Student: The target is a bacterial MOSC domain-containing protein: MQVDRVVALHLKPESGGVAPVKALDAVAGKGFVGDKCFGRRHRQVLFISSTHLEELGFDPGQLREQVTVTLPTLQSLPVGTIVAVGDVEFEIEQDCEPCSRMAQMMGEEPEAFIARSSFKRGMLMKVRTSGTIRIGDEVKILGASA

The starting minibinder is: QDEMEELEEELAAFQLSYRRLRKMLIIFLRARASGSMDPAEAEEYIEKIRERLARDEARMREIEEEMAEARQQ

Predicted starting complex, target first:
Amino acid sequence: MQVDRVVALHLKPESGGVAPVKALDAVAGKGFVGDKCFGRRHRQVLFISSTHLEELGFDPGQLREQVTVTLPTLQSLPVGTIVAVGDVEFEIEQDCEPCSRMAQMMGEEPEAFIARSSFKRGMLMKVRTSGTIRIGDEVKILGASA
Amino acid sequence: QDEMEELEEELAAFQLSYRRLRKMLIIFLRARASGSMDPAEAEEYIEKIRERLARDEARMREIEEEMAEARQQ
């Protein structure tokens, strides 16, 4: 039985940039402590599959995601699916849409980037439960078994 | 903070997502028409995008109705 895991974590501080970290402190309903997205009501966290990062030719963090997981089926999970990382639960809210600004940041032609990265650019989540997640934590799909 | 601000913020997020989805749709429609992408593959993306657009349209209408009700308070 294959076990999916966190392979990279990144924080987006208010001061800017994307910083690799070994752990993130999640607060239910708010996001990750110290992250610029902390306090949003929705779309608090961006997850991406390491499979899609490799396919697209990016290193972890380059698409400004906080959580990189080995879960290759991430982008096929329905809205509302609960994904557990260790003891912390996240709820899938929507696909992250590629946009022209990201293409420009990557130095790519916008339409080509959007076409090749559609539905592979990550999944926006909200934090359901508080706790700390760490690189190596097990990733489980909780709502998919219903 | 208050309910109206939360509704406005949620609406704005769906409106941005909706605009991005429409741009994605145009790109895949062009790819299908030009043959630059396998037609079956392009059609799969088009269908997924249309499902997302319909869901987001319904949600935006609900938010707008909630905002209208809140204004009567």

Tutor: All structures and binding outcomes here are computed predictions, not measurements.

Student: The first round changes binder Ser17 to Trp and Ile49 to Phe. The serine hydrogen-bonds to target Gln94 and Glu97, and the isoleucine rests against target Phe119. Does this variant bind more poorly, as my colleague thinks?

Tutor: Yes, it is predicted to be far worse, and the starting design stays. No reliable bound arrangement emerges. Tryptophan may be too large for the serine's space, but either substitution could be responsible.

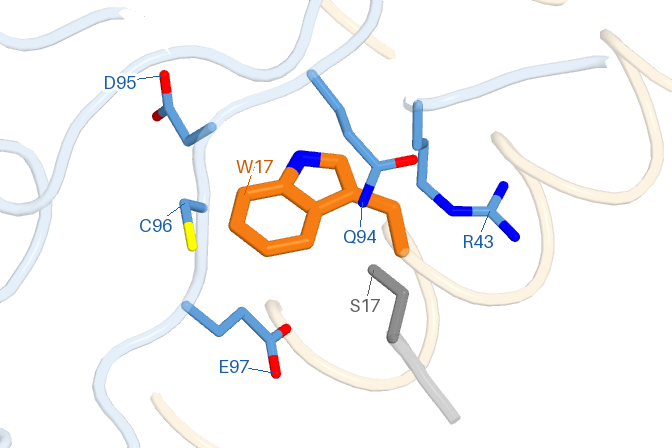
Binder Ser17 to Trp near target Gln94 and Glu97, with the old side chain gray, the new one orange and target residues blue. Each close-up shows one of several predicted models, with close polar atoms joined by dashes; the text goes by what most predictions agree on, which may be fewer bonds.

Student: Would binding be better or worse after Leu21 to Val and Lys48 to Arg? The leucine touches target Glu97, and the lysine target Phe119.

Tutor: Better, by prediction, and both are carried forward. Val21 still touches target Glu97. Arg48 keeps target Phe119 while adding a salt bridge to Asp95 and a hydrogen bond to the Gln75 backbone. Arginine's broad charged tip can engage several partners, which plausibly explains the gain, though the valine may contribute.

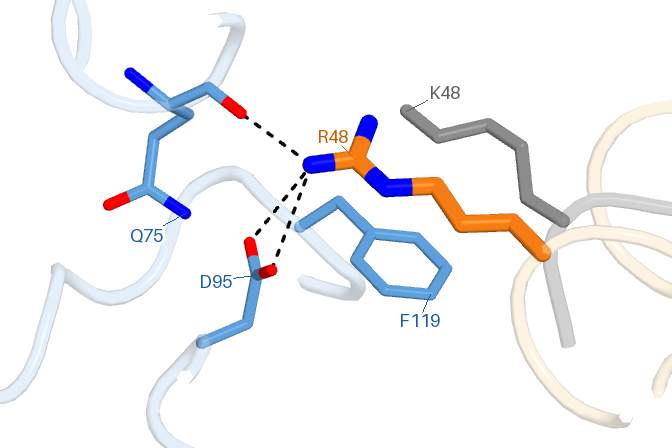
Binder Lys48 to Arg with target Gln75, Asp95 and Phe119.

Student: How do Arg20 to Lys and Glu66 to Asp alter the interaction? Arg20 lies against target Glu97 and Cys99, and Glu66 forms a salt bridge with target Arg41.

Tutor: The predicted interaction is diminished. Lys20 keeps the same neighbours, but Asp66 hardly reaches target Arg41. Both charges are preserved, so reach or shape probably matters, at one position or both.

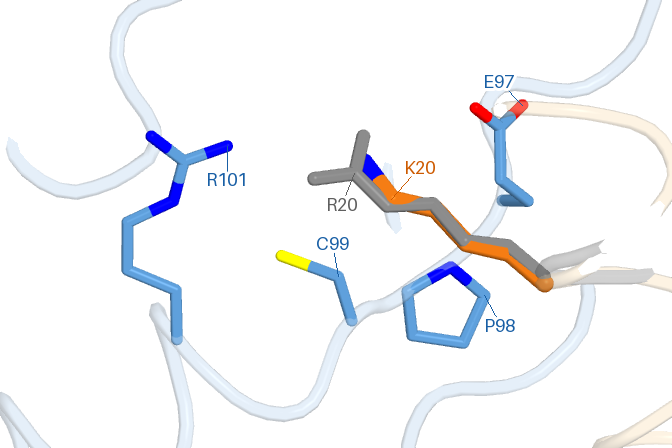
Binder Arg20 to Lys beside target Glu97 and Cys99.

Student: Binder Phe14 sits against target His42 and Arg43, and binder Arg59 hydrogen-bonds to that histidine. Do Phe14 to Ile and Arg59 to Met leave affinity intact?

Tutor: Yes, predicted affinity is about the same, and neither is kept. Ile14 only grazes its partners, while Met59 contacts target His42, Glu93 and Gln94. Losses and gains may cancel.

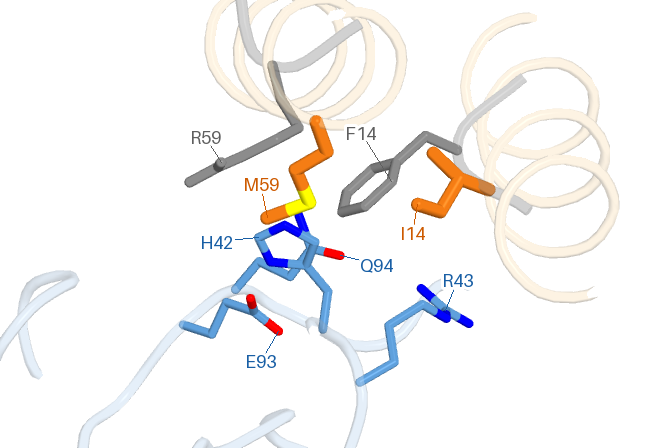
Binder Arg59 to Met and Phe14 to Ile among target His42, Arg43, Glu93 and Gln94.

Student: Binder Ile27 nestles against target Glu111 and Ile114. Is Ile27 to His poorer than the best design so far, as my colleague thinks, or not?

Tutor: It is poorer in the prediction. His27 touches target Ala115 instead, and binder Lys23 loses its hydrogen bond to target Ser100. A polar ring probably suits target Ile114 less well than an aliphatic side chain does.

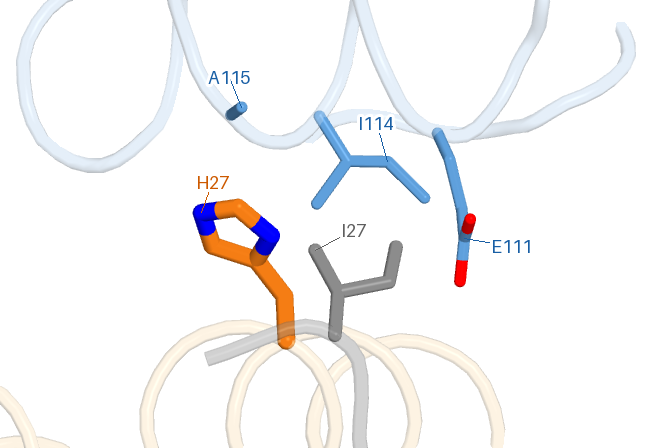
Binder Ile27 to His with target Glu111, Ile114 and Ala115.

Student: Would Arg20 to Met with Arg52 to Tyr be better or worse? Arg20 contacts target Glu97 and Cys99. Arg52 hydrogen-bonds to target Gln94 and the Asp95 backbone, pairs with Glu97, and sits near the like-charged Arg43.

Tutor: Worse, according to the prediction. Met20 retains both neighbours, and Tyr52 lies against target Gln94 and Asp95, hydrogen-bonding to the latter. Binder Lys23 loses its hold on target Ser100 and Ile114. Removing two positive charges beside an acidic stretch may be costly, but this round cannot separate them.

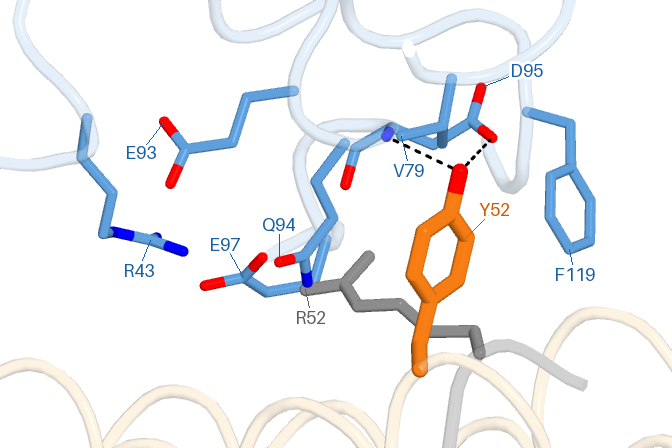
Binder Arg52 to Tyr amid target Arg43, Gln94, Asp95 and Glu97.

Student: Tell me how Phe14 to Tyr alters the interaction, given that the ring rests on target His42 and Arg43.

Tutor: It leaves the modelled interaction essentially unaltered and is not adopted. Tyr14 keeps those contacts and hydrogen-bonds to target Glu93, while binder Glu10 loses its bond to target His42. A new hydrogen bond need not help, since it often just replaces one to water.

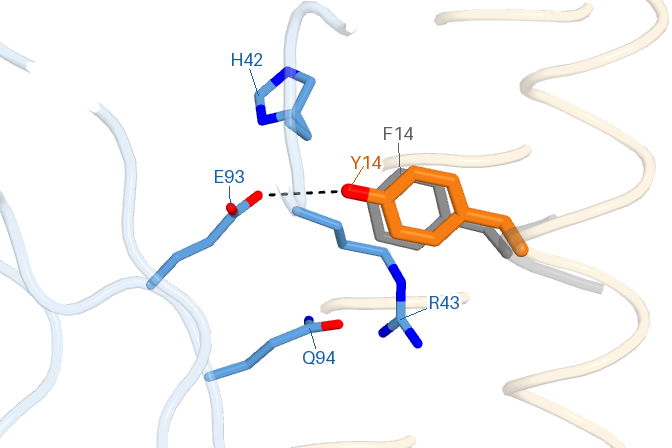
Binder Phe14 to Tyr near target His42, Arg43 and Glu93.

Student: Does Arg59 to His leave affinity intact? The arginine both touches and hydrogen-bonds to target His42.

Tutor: Yes, computed affinity is comparable, so the arginine stays. His59 touches target His42 without the hydrogen bond, suggesting that this bond contributes little.

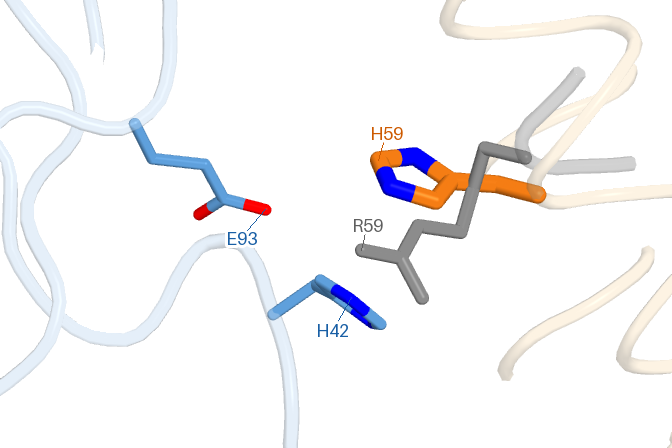
Binder Arg59 to His beside target His42 and Glu93.

Student: Next come Ser17 to Asn and Ile27 to Lys. Ser17 hydrogen-bonds to target Glu97, and Ile27 contacts target Glu111 and Ile114. My colleague wonders whether the variant binds more poorly or more strongly.

Tutor: Far more poorly, the prediction says, with no dependable placement on the target. Asparagine might crowd its site, or lysine might spoil a nonpolar contact, but there are no contacts to judge by.

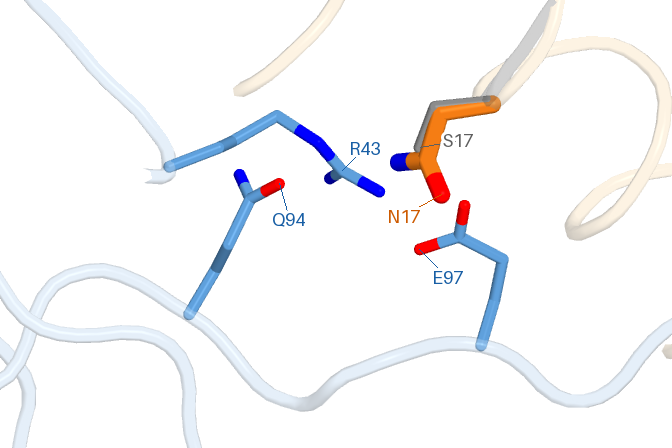
Binder Ser17 to Asn, with the variant overlaid on the earlier design's pose, near target Arg43, Gln94 and Glu97.

Student: Binder Phe28 lies on target Ala115 and Ser118, and binder Asp56 hydrogen-bonds to target Gln94. Is binding better or worse after Phe28 to Thr and Asp56 to Tyr?

Tutor: Much worse, as modelled. Thr28 makes no lasting contact, and Tyr56 only brushes target Gln94 and Glu97. Binder Arg52 also trades its bond to target Gln94 for a salt bridge to Asp95. Losing the ring, the acid or both could explain the drop.

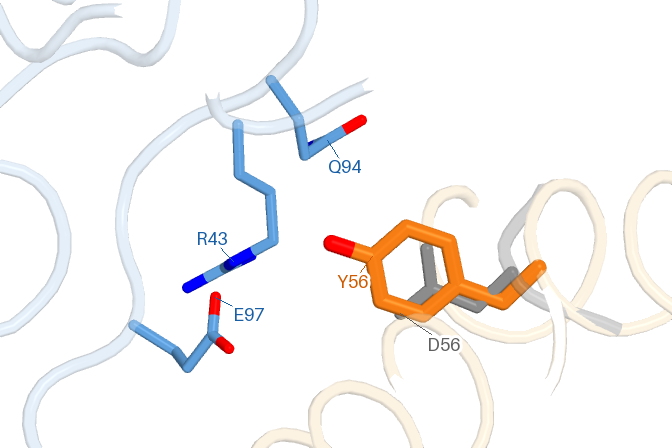
Binder Asp56 to Tyr with target Arg43, Gln94 and Glu97.

Student: How does Ser17 to Thr alter the interaction, where the serine hydrogen-bonds to target Glu97?

Tutor: Predicted binding is about unchanged, and serine is retained. Thr17 touches target Glu97 without that bond, so small size may matter more here than hydrogen bonding.

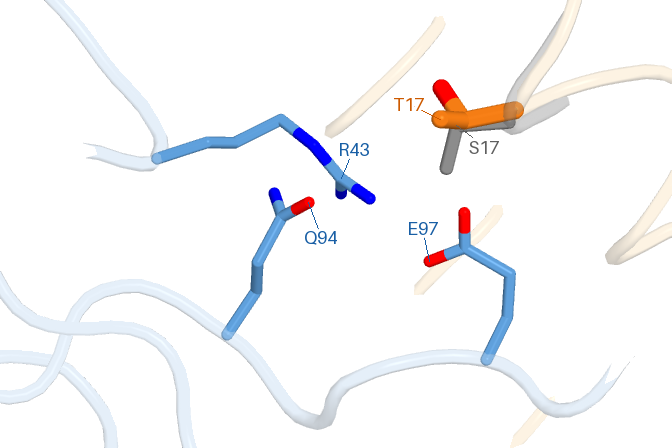
Binder Ser17 to Thr near target Arg43, Gln94 and Glu97.

Student: Does affinity survive Arg48 to Ile and Arg52 to Leu? Arg48 engages target Gln75, Asp95 and Phe119, while Arg52 bonds to target Gln94, Asp95 and Glu97.

Tutor: No, predicted affinity drops sharply, and the binder sits differently. Ile48 now meets target Lys22 and Ile135, and Leu52 meets target Gly136. Neither side chain can form hydrogen bonds or salt bridges, so the pair probably removes a polar anchor.

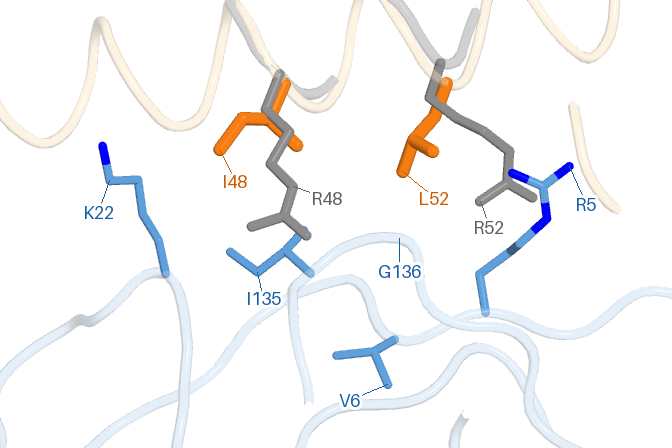
Binder Arg52 to Leu and Arg48 to Ile, with the old binder overlaid on the new pose, near target Lys22, Ile135 and Gly136.

Student: Phe28 to Met replaces the ring against target Ala115 and Ser118. Is my colleague correct to expect poorer binding, or does it hold up?

Tutor: The prediction agrees with your colleague. Met28 makes only glancing contact with those residues. Being hydrophobic seems insufficient here, perhaps because a flexible chain covers the patch less well than a broad ring.

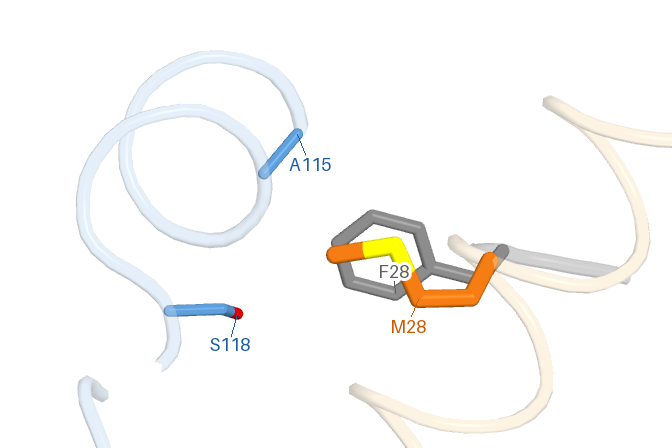
Binder Phe28 to Met beside target Ala115 and Ser118.

Student: Would Arg59 to Glu be better or worse? It reverses the charge of a residue hydrogen-bonded to target His42.

Tutor: Neither, binding is expected to be similar, and it is not kept. Glu59 also touches and hydrogen-bonds to target His42. Histidine can donate or accept a hydrogen bond, which may explain the tolerance of either charge.

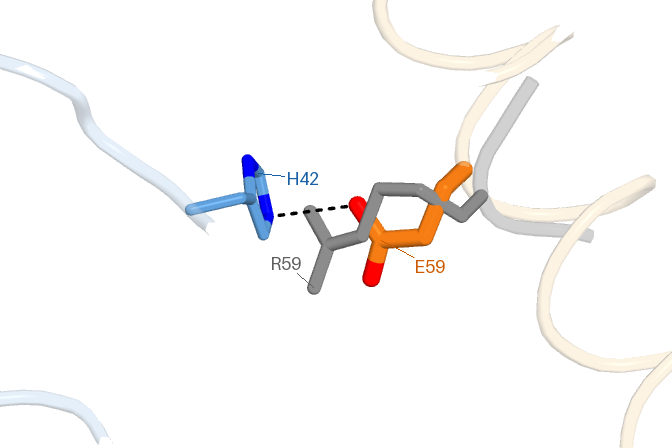
Binder Arg59 to Glu with target His42.

Student: Binder Arg55 leans on target Val79. What does Arg55 to Tyr do to the interaction?

Tutor: It leaves computed binding much the same, so Arg55 remains. Tyr55 hydrogen-bonds to target Glu93 and touches Gln94, but binder Ser17, Arg52 and Asp56 lose hydrogen bonds, possibly offsetting the gain.

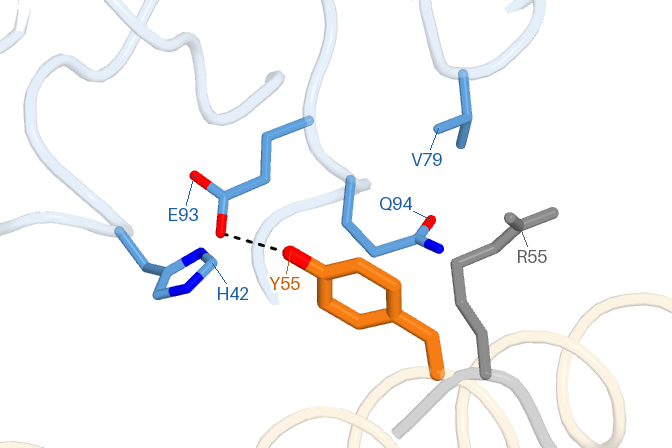
Binder Arg55 to Tyr among target Val79, Glu93 and Gln94.

Student: Does Arg52 to Tyr alone leave affinity intact? Again, the arginine bonds to target Gln94, Asp95 and Glu97, close to Arg43.

Tutor: Predicted affinity actually increases, making this the best design so far. Tyr52 lies along target Gln94 and Asp95, hydrogen-bonding to the Asp95 backbone and Glu97. Binder Arg55 gains a bond to target Gln94 as binder Asp56 loses its own. Tyrosine probably preserves polar anchoring while relieving repulsion from target Arg43. This also points to Arg20 to Met as the liability in the earlier pairing.

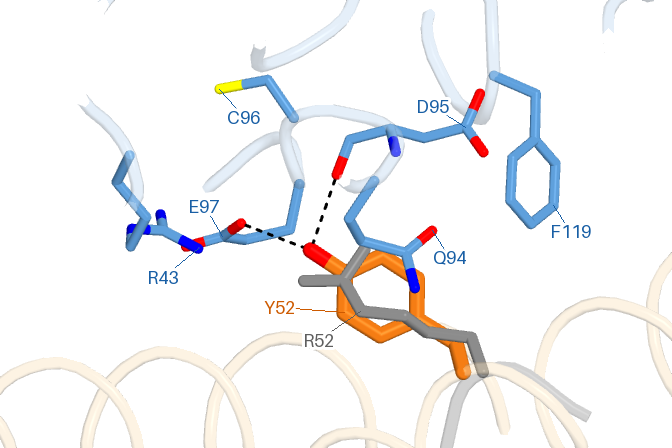
Binder Arg52 to Tyr with target Arg43, Gln94, Asp95 and Glu97.

Student: Binder Asp56 now has no persistent target contact. My colleague asks whether Asp56 to Arg binds more poorly than the best design so far, or at least as well.

Tutor: It is predicted to bind far more poorly. Arg56 reaches target Gln94, but binder Phe14 loses target His42 and Arg43, and binder Met24 loses target Pro98. A long, positive side chain near binder Arg55 and Arg59 may disturb the wider fit.

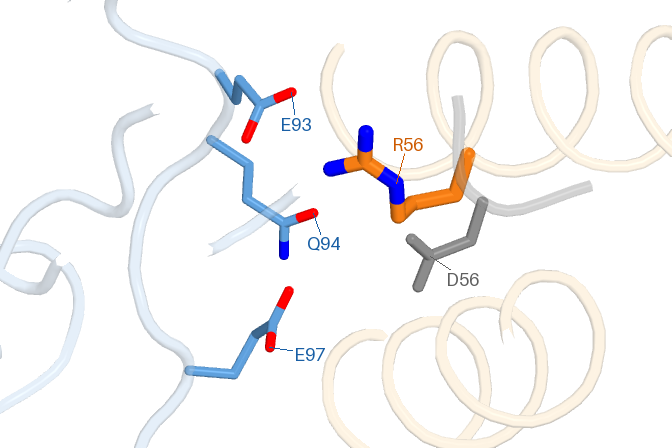
Binder Asp56 to Arg near target Glu93, Gln94 and Glu97.

Student: Better or worse after Phe14 to Asp and Glu66 to Lys? Phe14 covers target His42 and Arg43, and Glu66 pairs with target Arg41.

Tutor: Far worse in the prediction. Neither new residue holds a target contact, and binder Met24 loses target Ile114 and Ser118. Lost packing and a reversed charge could both contribute.

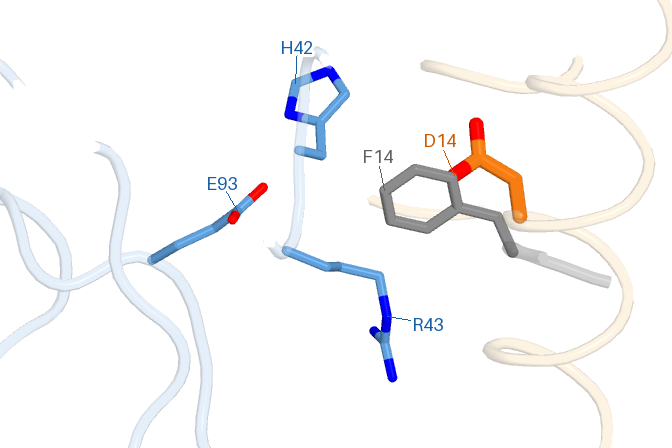
Binder Phe14 to Asp beside target His42, Arg43 and Glu93.

Student: How does Glu66 to Lys by itself alter the interaction, given the glutamate's salt bridge to target Arg41?

Tutor: The modelled interaction is diminished. Lys66 has no stable partner, consistent with target Arg41 preferring an acid. The loss is smaller than with the pair, suggesting that Phe14 to Asp does additional harm.

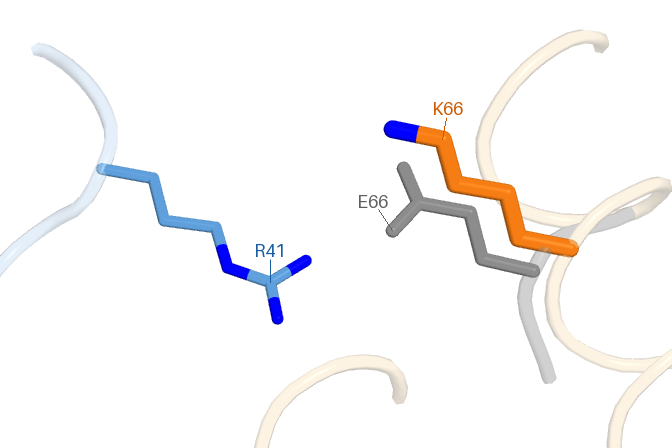
Binder Glu66 to Lys with target Arg41.

Student: Which design is best overall?

Tutor: The one carrying Leu21 to Val, Lys48 to Arg and Arg52 to Tyr, predicted to bind far better than the start: QDEMEELEEELAAFQLSYRRVRKMLIIFLRARASGSMDPAEAEEYIERIREYLARDEARMREIEEEMAEARQQ

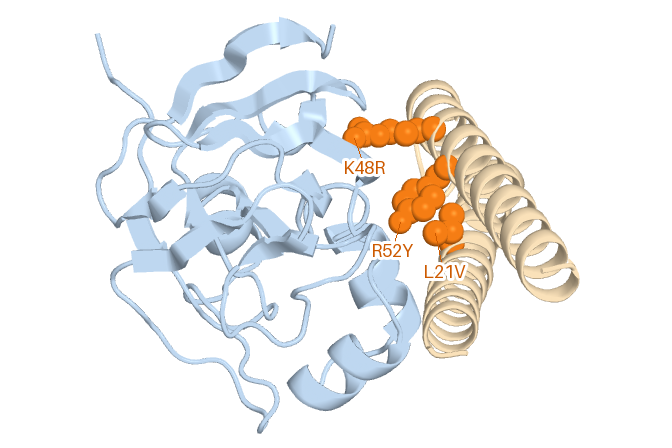
The whole final complex, with the target pale blue, the binder pale orange and side chains that differ from the start as orange spheres.

Student: What does this target want from a binder?

Tutor: On the binder's second helix, the predictions favor Arg48 and Tyr52 bonding to the acidic stretch around target Asp95 and Glu97, although the gain with Arg48 is only seen alongside Val21. They also favor Glu66, an acid long enough to reach target Arg41.

On the first helix, they favor Arg20 beside target Glu97, aliphatic Ile27 against target Ile114, aromatic Phe28 over target Ala115 and Ser118, and an aromatic or hydrophobic residue at position 14. Binder Met24, Tyr45 and Ile49 gather around target Phe119, though none is tested alone. Binder position 59 is permissive, and position 55 accepts tyrosine.

The predictions favor keeping binder position 17 small and avoiding bulky residues at 56, histidine at 27 and a positive charge at 66. From paired substitutions, they also argue against an acid at 14 and against purely aliphatic side chains at both 48 and 52.